# Mutating a minibinder against a DUF302 protein

The starting design is a 64-residue minibinder with three helices, modelled against a DUF302 domain-containing protein from Bacillales. Its third helix lies across the target's strands, while the first two rest against target helices. All structures and binding effects described here are computed, not measured in a laboratory.

Target sequence: MFDYTVQSDRTVDDVVVRLGEALKEESFGVLWDFDLSETLEKKGQGIDGKYRILEVCNPKAAKEVLSQQLEGGYFLPCKIAVFEKDDHTQIGMPRPTELIRLIDDESLQAVALDVESRLQRAIDQSK

Starting binder: SAYDEAYDLFEDLLKDAGASEEQLKEFRRLREKYRKYAEEMDDRGAFLLALVVFTHFFRQIKNQ

Folding the sequences together gives this model.
């Protein structure tokens, strides 16, 4: 499975707050909170429901990725999507371990697995 | 395909944000590079792959 996605009965706004707290416990900061749905609405291409994209970073992990392979920068910072679907909130991410397969560089496997484990825990706590 | 639909949408967003011709050329190159992986994904995965690449360039433009 390329992604890790879970469902929540909480609102998008509530999940985003909880996710920020859970990420901090895993040593990740939220660098950017992009409102894709609002951006699309401004272009006249609005979608139903909220769609937020969080860019999240653990500086030590980011340094390790870039020191091993600069092409890893295409996938940094890590992305978590929080969006409405069928009257529920979805919390999902492309899995870091799947993203590094696109680079074909085994040196990134250990850091990708550690990052993925931390992000999965944060997502599970926010749902 | 969900991949192509997402990529078309994101390319339009990059153009509107002021992406250079070189940035758009690279965005399109990655579209083809990752196509074989996207074809093995469900719609949600394919959308997320396109999204990851989009945010890389979108952030790059916003930091200019």
């Amino acid at each position: 499975m390329f992604d890790y996605t879970v469902q929540s009965d909480r609102t998008v706004d509530d999940v985003v707050v909880r996710l920020g707290e859970a990420l901090k416990e895993e040593s990740f900061g939220v660098l950017w909170d992009f409102d894709l749905s609002e951006t699309l609405e401004k272009k006249g291409q609005g979608i139903d429901g909220k769609y937020r994209i969080l860019e999240v970073c653990n500086p030590k992990a980011a340094k390790e990725v870039l020191s091993q392979q600069l092409e890893g920068g295409y996938f940094l910072p890590c992305k978590i999507a929080v969006f409405e679907k069928d009257d529920h909130t979805q919390i999902g991410m492309p899995r870091p371990t799947e993203l590094i397969r696109l680079i074909d560089d085994e040196s990134l496997q250990a850091v990708a697995l550690d990052v993925e484990s931390r992000l999965q825990r944060a997502i599970d706590q926010s749902k | 395909s969900a991949y192509d639909e997402a990529y078309d949408l994101f390319e339009d967003l990059l153009k509107d944000a002021g992406a250079s011709e070189e940035q758009l050329k690279e965005f399109r190159r990655l579209r083809e590079k990752y196509r074989k992986y996207a074809e093995e994904m469900d719609d949600r995965g394919a959308f997320l792959l396109a999204l990851v690449v989009f945010t890389h360039f979108f952030r790059q433009i916003k930091n200019q």

Each variant is made from the baseline, the best design so far, and compared with it. Mutations are always in the binder, and target residues are identified as such.

## Leucine 51 to isoleucine

Leu51, in helix 3, touches target Ile53. What happens when isoleucine moves the side chain's branch closer to the backbone?

The mutation is predicted to boost binding and enters the baseline. Ile51 reaches target Tyr51 as well as Ile53, while binder Leu48 picks up target Pro94 and binder Thr55 meets target Trp32. With size unchanged, shape probably accounts for the improvement.

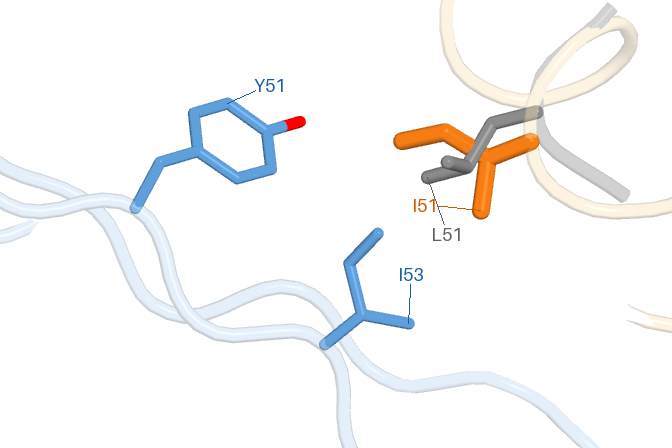
Leucine 51 to isoleucine beside target Tyr51 and Ile53, with the old side chain gray, the new one orange and target residues blue. Only one of the repeated predictions is pictured each time, with dashes for its possible hydrogen bonds; the discussion ignores those that don't recur across predictions.

## Arginine 29 to threonine, leucine 48 to proline, histidine 56 to methionine

Arg29 grazes target Tyr74, His56 rests against that ring, and Leu48 meets target Asp3 and Pro94. How does replacing all three play out?

The predicted loss is large, and the baseline stays. The binder cannot be placed reliably, so its new contacts are unknown. Proline may disrupt helix 3, since it lacks a backbone hydrogen-bond donor, but its effect is not isolated.

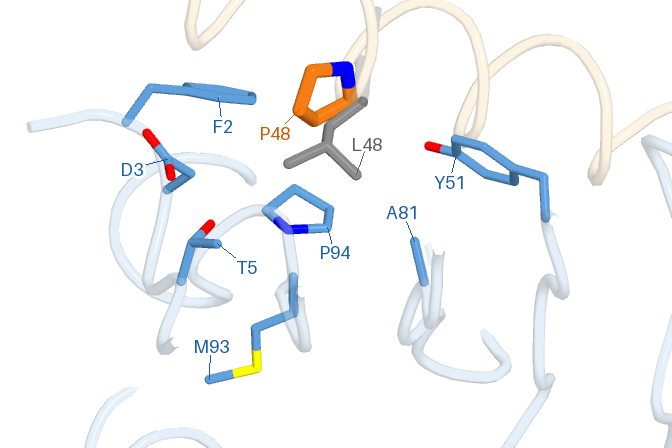
Leucine 48 to proline, with target Asp3, Thr5 and Pro94.

## Tyrosine 34 to leucine, tyrosine 37 to phenylalanine, leucine 48 to alanine

Both tyrosines touch target Leu102, Tyr34 also meets target Phe75, and Leu48 contacts target Asp3 and Pro94. What does trimming them do?

This variant is expected to be a much weaker binder and is dropped. No dependable pose emerges, though removing bulk from two patches at once plausibly leaves too little to seat the binder.

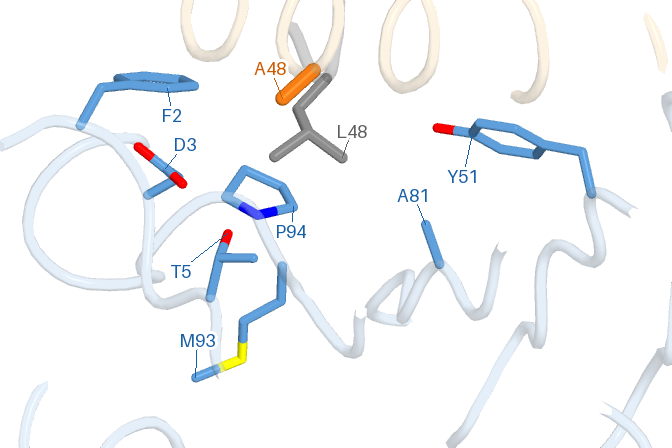
Leucine 48 to alanine, with target Asp3, Met93 and Pro94.

## Glutamate 26 to tryptophan, methionine 41 to serine, arginine 44 to methionine

Glu26 hydrogen-bonds to target Tyr74, Met41 leans on target Phe2, and Arg44 forms a salt bridge with target Asp3 while touching target Thr5. What follows from exchanging them?

Together the mutations are predicted to diminish binding sharply, and none is kept. Trp26 finds no stable partner, Ser41 only brushes target Phe2, and Met44 shifts to target Phe83. The lost polar pairings and thinner packing could both contribute.

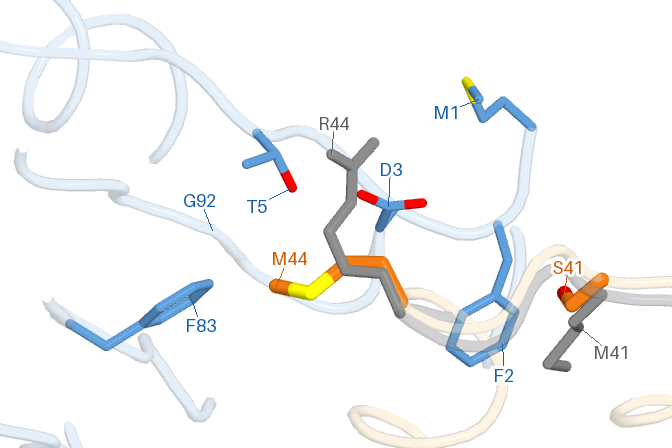
Arginine 44 to methionine and methionine 41 to serine, with target Phe2, Asp3 and Phe83.

## Methionine 41 to leucine

Met41 reaches target Phe2 from the loop before helix 3. How does leucine compare?

Predicted binding is about the same, so methionine stays. Leu41 covers the same ring, suggesting that either hydrophobic side chain serves. New contacts elsewhere, including a hydrogen bond from binder Tyr37 to target Glu98, bring no evident benefit.

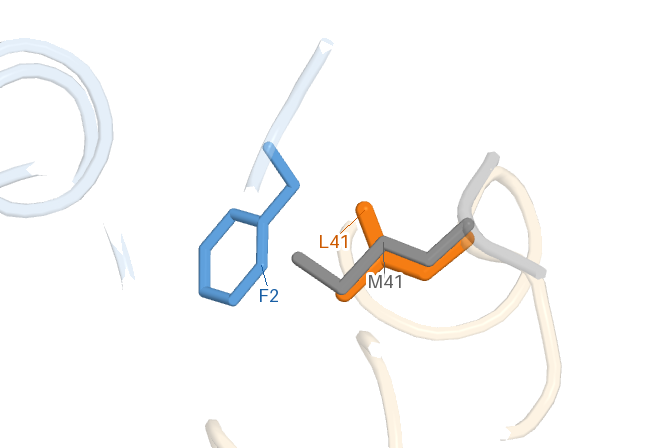
Methionine 41 to leucine beside target Phe2.

## Phenylalanine 54 to serine

Phe54, in helix 3, lies against target Phe34. What if a small, polar serine takes its place?

A loss of binding is predicted, and the baseline stands. Ser54 makes no lasting contact, and binder Phe58 also loses target Phe34. The two binder rings probably work as one aromatic cluster.

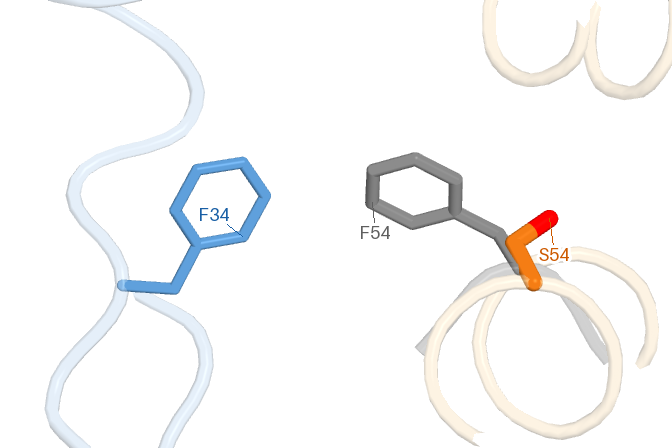
Phenylalanine 54 to serine beside target Phe34.

## Phenylalanine 47 to alanine

Earlier in helix 3, Phe47 touches target Tyr51. What comes of cutting it back to alanine?

The variant is expected to be a weaker binder and is set aside. Ala47 has no consistent partner, and contacts gained elsewhere apparently cannot make up for the missing ring.

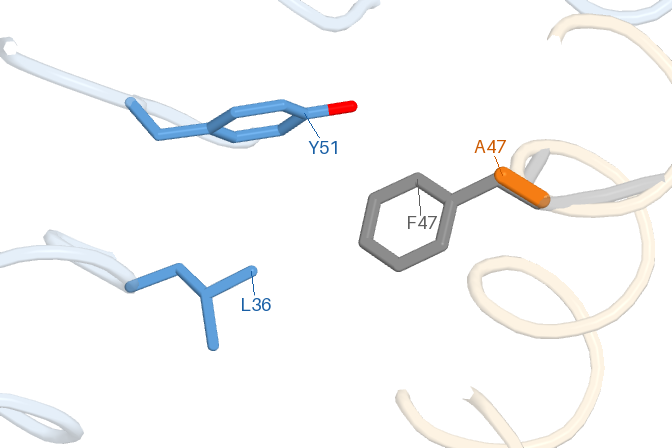
Phenylalanine 47 to alanine, with target Leu36 and Tyr51.

## Tyrosine 34 to phenylalanine, leucine 48 to tyrosine, phenylalanine 58 to tyrosine

Tyr34 contacts target Phe75 and Leu102, Leu48 meets target Asp3 and Pro94, and Phe58 lies on target Trp32 and Phe34. How do these aromatic replacements fare?

They bring a predicted gain and are all carried forward. Positions 34 and 58 keep their partners. Tyr48 adds target Phe83, Gly92 and Met93, plus a hydrogen bond to target Thr5. Its broad ring and hydroxyl look well suited to this partly polar surface, although this variant alone cannot assign credit.

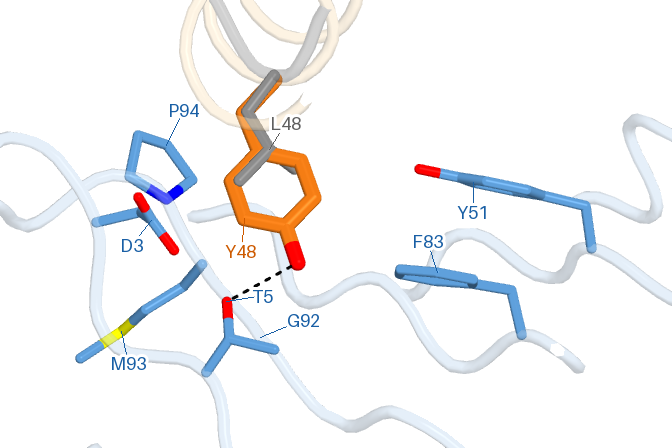
Leucine 48 to tyrosine, with target Thr5, Phe83, Gly92, Met93 and Pro94.

## Tyrosine 48 to isoleucine

Tyr48 spans target Asp3, Thr5, Phe83 and Gly92 through Pro94. What does isoleucine do here?

It is predicted to diminish binding, so tyrosine remains. Ile48 retains only target Asp3 and Pro94, much as leucine does. This single mutation supports the idea that tyrosine's reach and hydrogen bond matter.

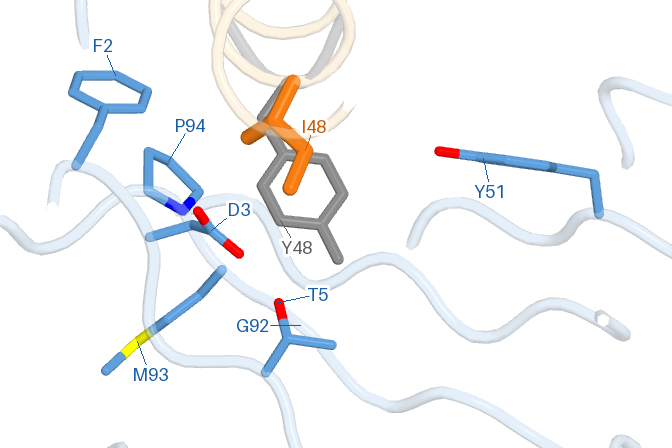
Tyrosine 48 to isoleucine, with target Asp3, Thr5 and Pro94.

## Phenylalanine 34 to leucine, aspartate 42 to serine, isoleucine 51 to leucine

Binder Phe34 touches target Phe75 and Leu102, Asp42 sits near the similarly charged target Asp3, and Ile51 contacts target Tyr51 and Ile53. What is the net effect of changing them?

The result is a predicted loss, and the variant is discarded. Ser42 removes the charge conflict, but Leu34 merely skims target Leu102 and Leu51 loses target Tyr51. Poorer packing probably outweighs any electrostatic relief.

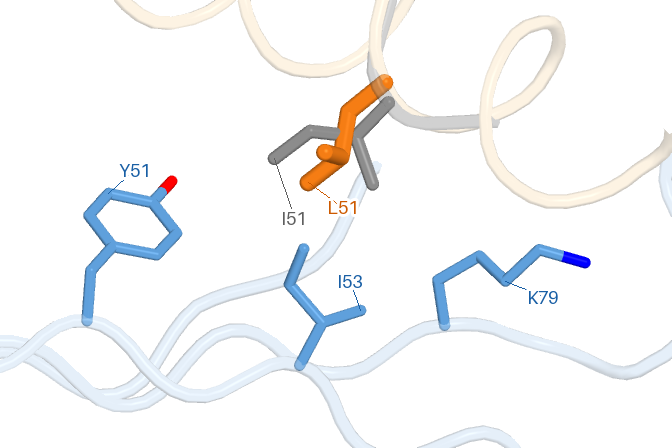
Isoleucine 51 to leucine, with target Tyr51, Ile53 and Lys79.

## Tyrosine 37 to alanine

Tyr37, in helix 2, rests on target Leu102. What happens when alanine replaces the ring?

This variant is expected to be a stronger binder and becomes the baseline. Ala37 hardly reaches target Leu102, binder Lys33 gains a salt bridge to target Glu71, and binder Arg29 loses its hydrogen bond to target Tyr74. These contacts do not clearly explain the gain; alanine's preference for helices may help.

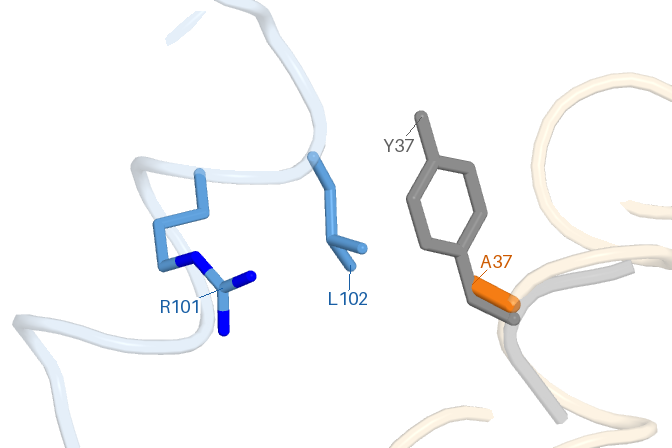
Tyrosine 37 to alanine, with target Arg101 and Leu102.

## Glycine 45 to alanine, valine 52 to aspartate, histidine 56 to phenylalanine

Along helix 3, Gly45 grazes target Phe2, Val52 meets target Phe75, and His56 touches target Tyr74 while hydrogen-bonding to the backbone of target Gly73. How does the new trio compare?

It is predicted to diminish binding and is not adopted. Ala45 contacts target Phe2, Asp52 adds a salt bridge to target Lys79, and Phe56 lies on target Gly73 and Tyr74 without the hydrogen bond. Burying aspartate beside a hydrophobic ring may cost more than its salt bridge returns.

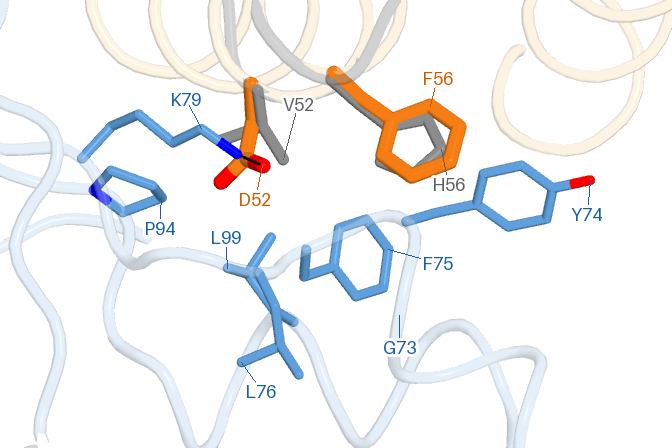
Valine 52 to aspartate and histidine 56 to phenylalanine, with target Gly73, Tyr74, Phe75 and Lys79.

## Glutamate 26 to asparagine, leucine 49 to tyrosine, valine 52 to glutamate

Glu26 hydrogen-bonds to target Tyr74, Leu49 touches target Phe2 and Leu102, and Val52 sits against target Phe75. Where do these replacements lead?

A large predicted loss leaves the baseline unchanged. Asn26 disengages, Tyr49 adds target Leu99, and Glu52 pairs with target Lys79 beside target Pro94 and Leu99. An acid in hydrophobic surroundings is again a suspect, though neither acid is tested alone.

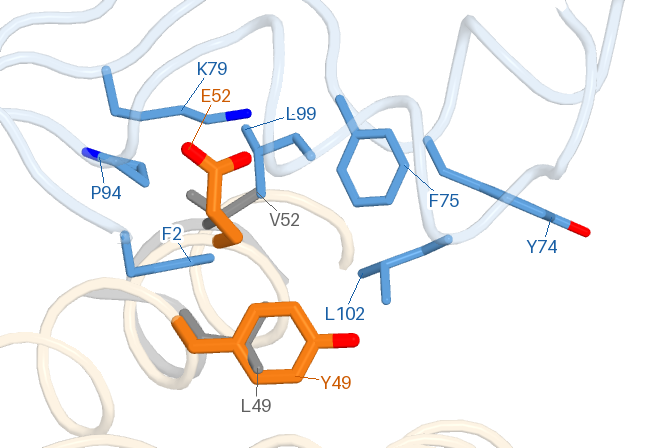
Valine 52 to glutamate and leucine 49 to tyrosine, with target Phe2, Lys79 and Leu99.

## Alanine 37 to tyrosine, valine 52 to threonine, tyrosine 58 to lysine

Ala37 brushes target Leu102, Val52 contacts target Phe75, and Tyr58 covers target Trp32 and Phe34. What results from altering all three?

The variant is expected to be a far weaker binder and is dropped. Tyr37 regains target Leu102, Thr52 adds target Lys79, and Lys58 keeps only target Trp32. Undoing the favorable alanine, adding polarity at 52 and losing the ring at 58 may each contribute.

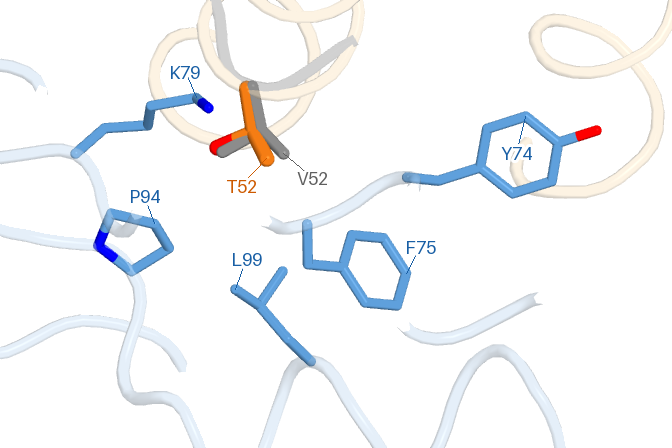
Valine 52 to threonine, with target Phe75 and Lys79.

## Phenylalanine 10 to tyrosine, phenylalanine 34 to valine, phenylalanine 47 to tyrosine

Phe10, in helix 1, touches target Leu36; binder Phe34 meets target Phe75 and Leu102; and Phe47 contacts target Leu36 and Tyr51. What does one mutation in each helix do?

The set is predicted to diminish binding greatly, so the phenylalanines stay. Tyr10 and Val34 keep only glancing contacts, and Tyr47 has no stable partner. The hydroxyls may suit this hydrophobic patch poorly, while valine is probably too short.

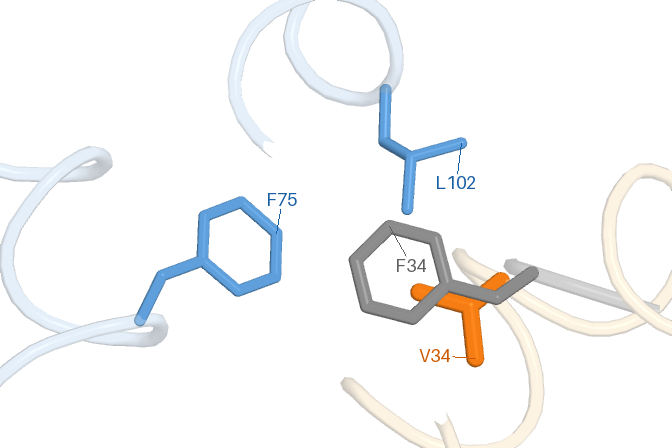
Phenylalanine 34 to valine, with target Phe75 and Leu102.

## Lysine 62 to leucine

Near the end of helix 3, Lys62 has no regular partner on the target. Does leucine make a difference?

A gain in binding is predicted, and Leu62 joins the baseline. It settles against target Trp32, likely extending the helix's hydrophobic face by another turn.

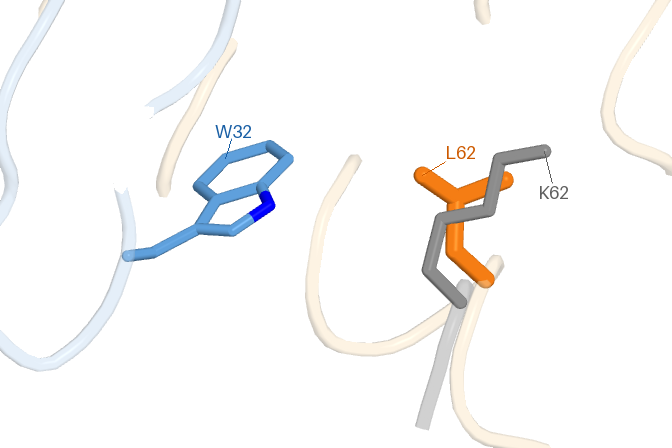
Lysine 62 to leucine beside target Trp32.

## Glycine 45 to serine

Gly45 only just reaches target Phe2. What does serine's small side chain change?

Predicted binding is essentially unchanged, and the baseline keeps glycine. Ser45 touches target Phe2 and hydrogen-bonds to target Asp3. That bond may simply replace ones both groups would otherwise make with water.

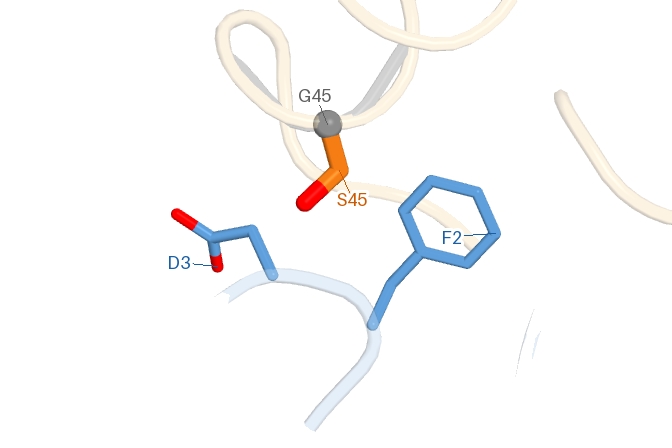
Glycine 45 to serine, with target Phe2 and Asp3.

## Tyrosine 7 to arginine, glycine 45 to serine, histidine 56 to tyrosine

Tyr7 makes no persistent target contact, Gly45 grazes target Phe2, and His56 touches target Tyr74 and hydrogen-bonds to target Gly73. How does this combination fare?

It is predicted to boost binding and becomes the baseline. Arg7 stays unengaged, Ser45 again bonds to target Asp3, and Tyr56 rests on target Gly73 and Tyr74. The backbone hydrogen bond disappears, and binder Glu26 loses target Tyr74. Since serine alone is neutral, Tyr56, Arg7 or the combination may be responsible; the contacts do not settle which.

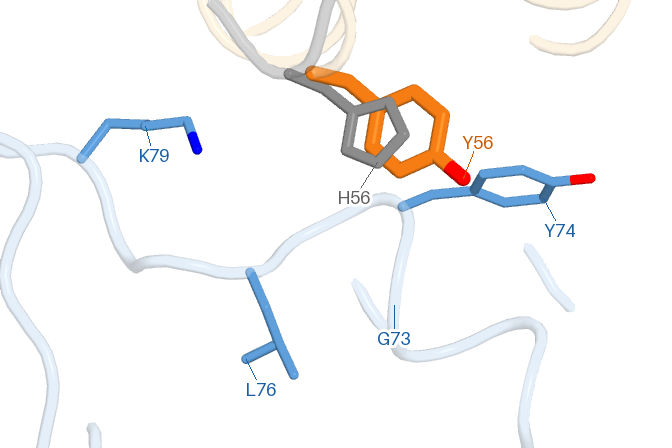
Histidine 56 to tyrosine, with target Gly73 and Tyr74.

## Lysine 33 to arginine

Lys33, in helix 2, lightly brushes target Glu71, Tyr74 and Ile103. What if arginine carries the positive charge instead?

The variant is expected to bind about as well, so lysine remains. Arg33 forms a salt bridge with target Glu71, but competition from water may leave that pairing with little net value.

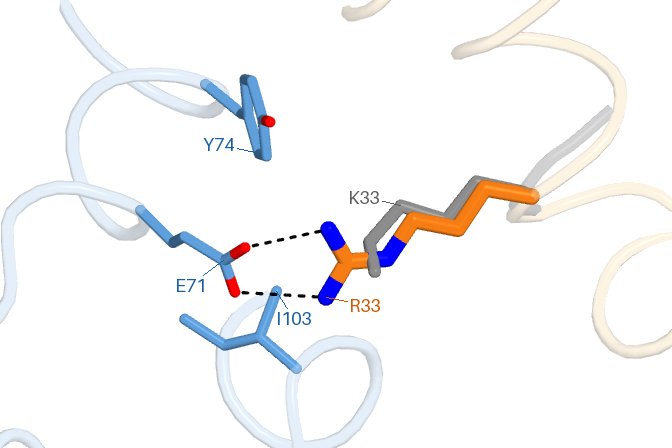
Lysine 33 to arginine, with target Glu71, Tyr74 and Ile103.

## The resulting design

The best design overall is the baseline reached with Arg7, Ser45 and Tyr56. It also carries binder Phe34, Ala37, Tyr48, Ile51, Tyr58 and Leu62. It is expected to be a much stronger binder than the starting design, and its interface is modelled with confidence.

Final binder: SAYDEARDLFEDLLKDAGASEEQLKEFRRLREKFRKAAEEMDDRSAFYLAIVVFTYFYRQILNQ

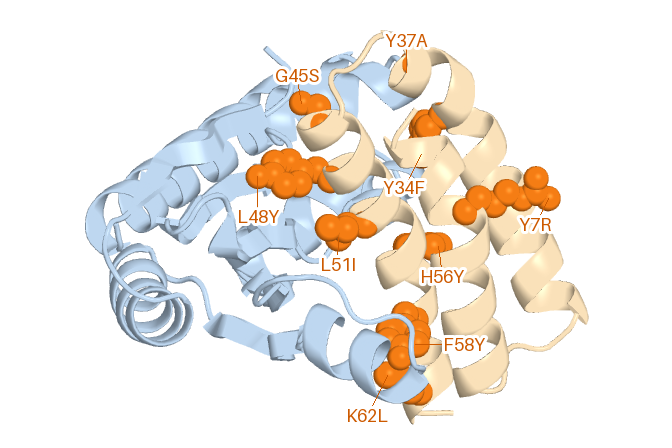
The final complex, with the target pale blue, the binder pale orange and side chains that differ from the start as orange spheres.

## What this target wants from a binder

The predictions favor a hydrophobic, ring-rich helix 3 laid across the target's strands. Single mutations support tyrosine at 48 reaching target Thr5 and Phe83, isoleucine at 51 against target Tyr51 and Ile53, phenylalanines at 47 and 54, and leucine at 62 on target Trp32. In helix 2, they prefer alanine to tyrosine at 37.

Less directly, combined mutations point to aromatic side chains at binder positions 34, 56 and 58, valine at 52 against target Phe75, and arginine at 44 paired with target Asp3.

The predictions disfavor shrinking the rings at 47, 48 and 54 and, more tentatively, placing proline in helix 3 or polar and acidic residues at 52. An added hydrogen bond or salt bridge alone, as at 45 or 33, brings little predicted benefit; well-fitted packing is the more promising route.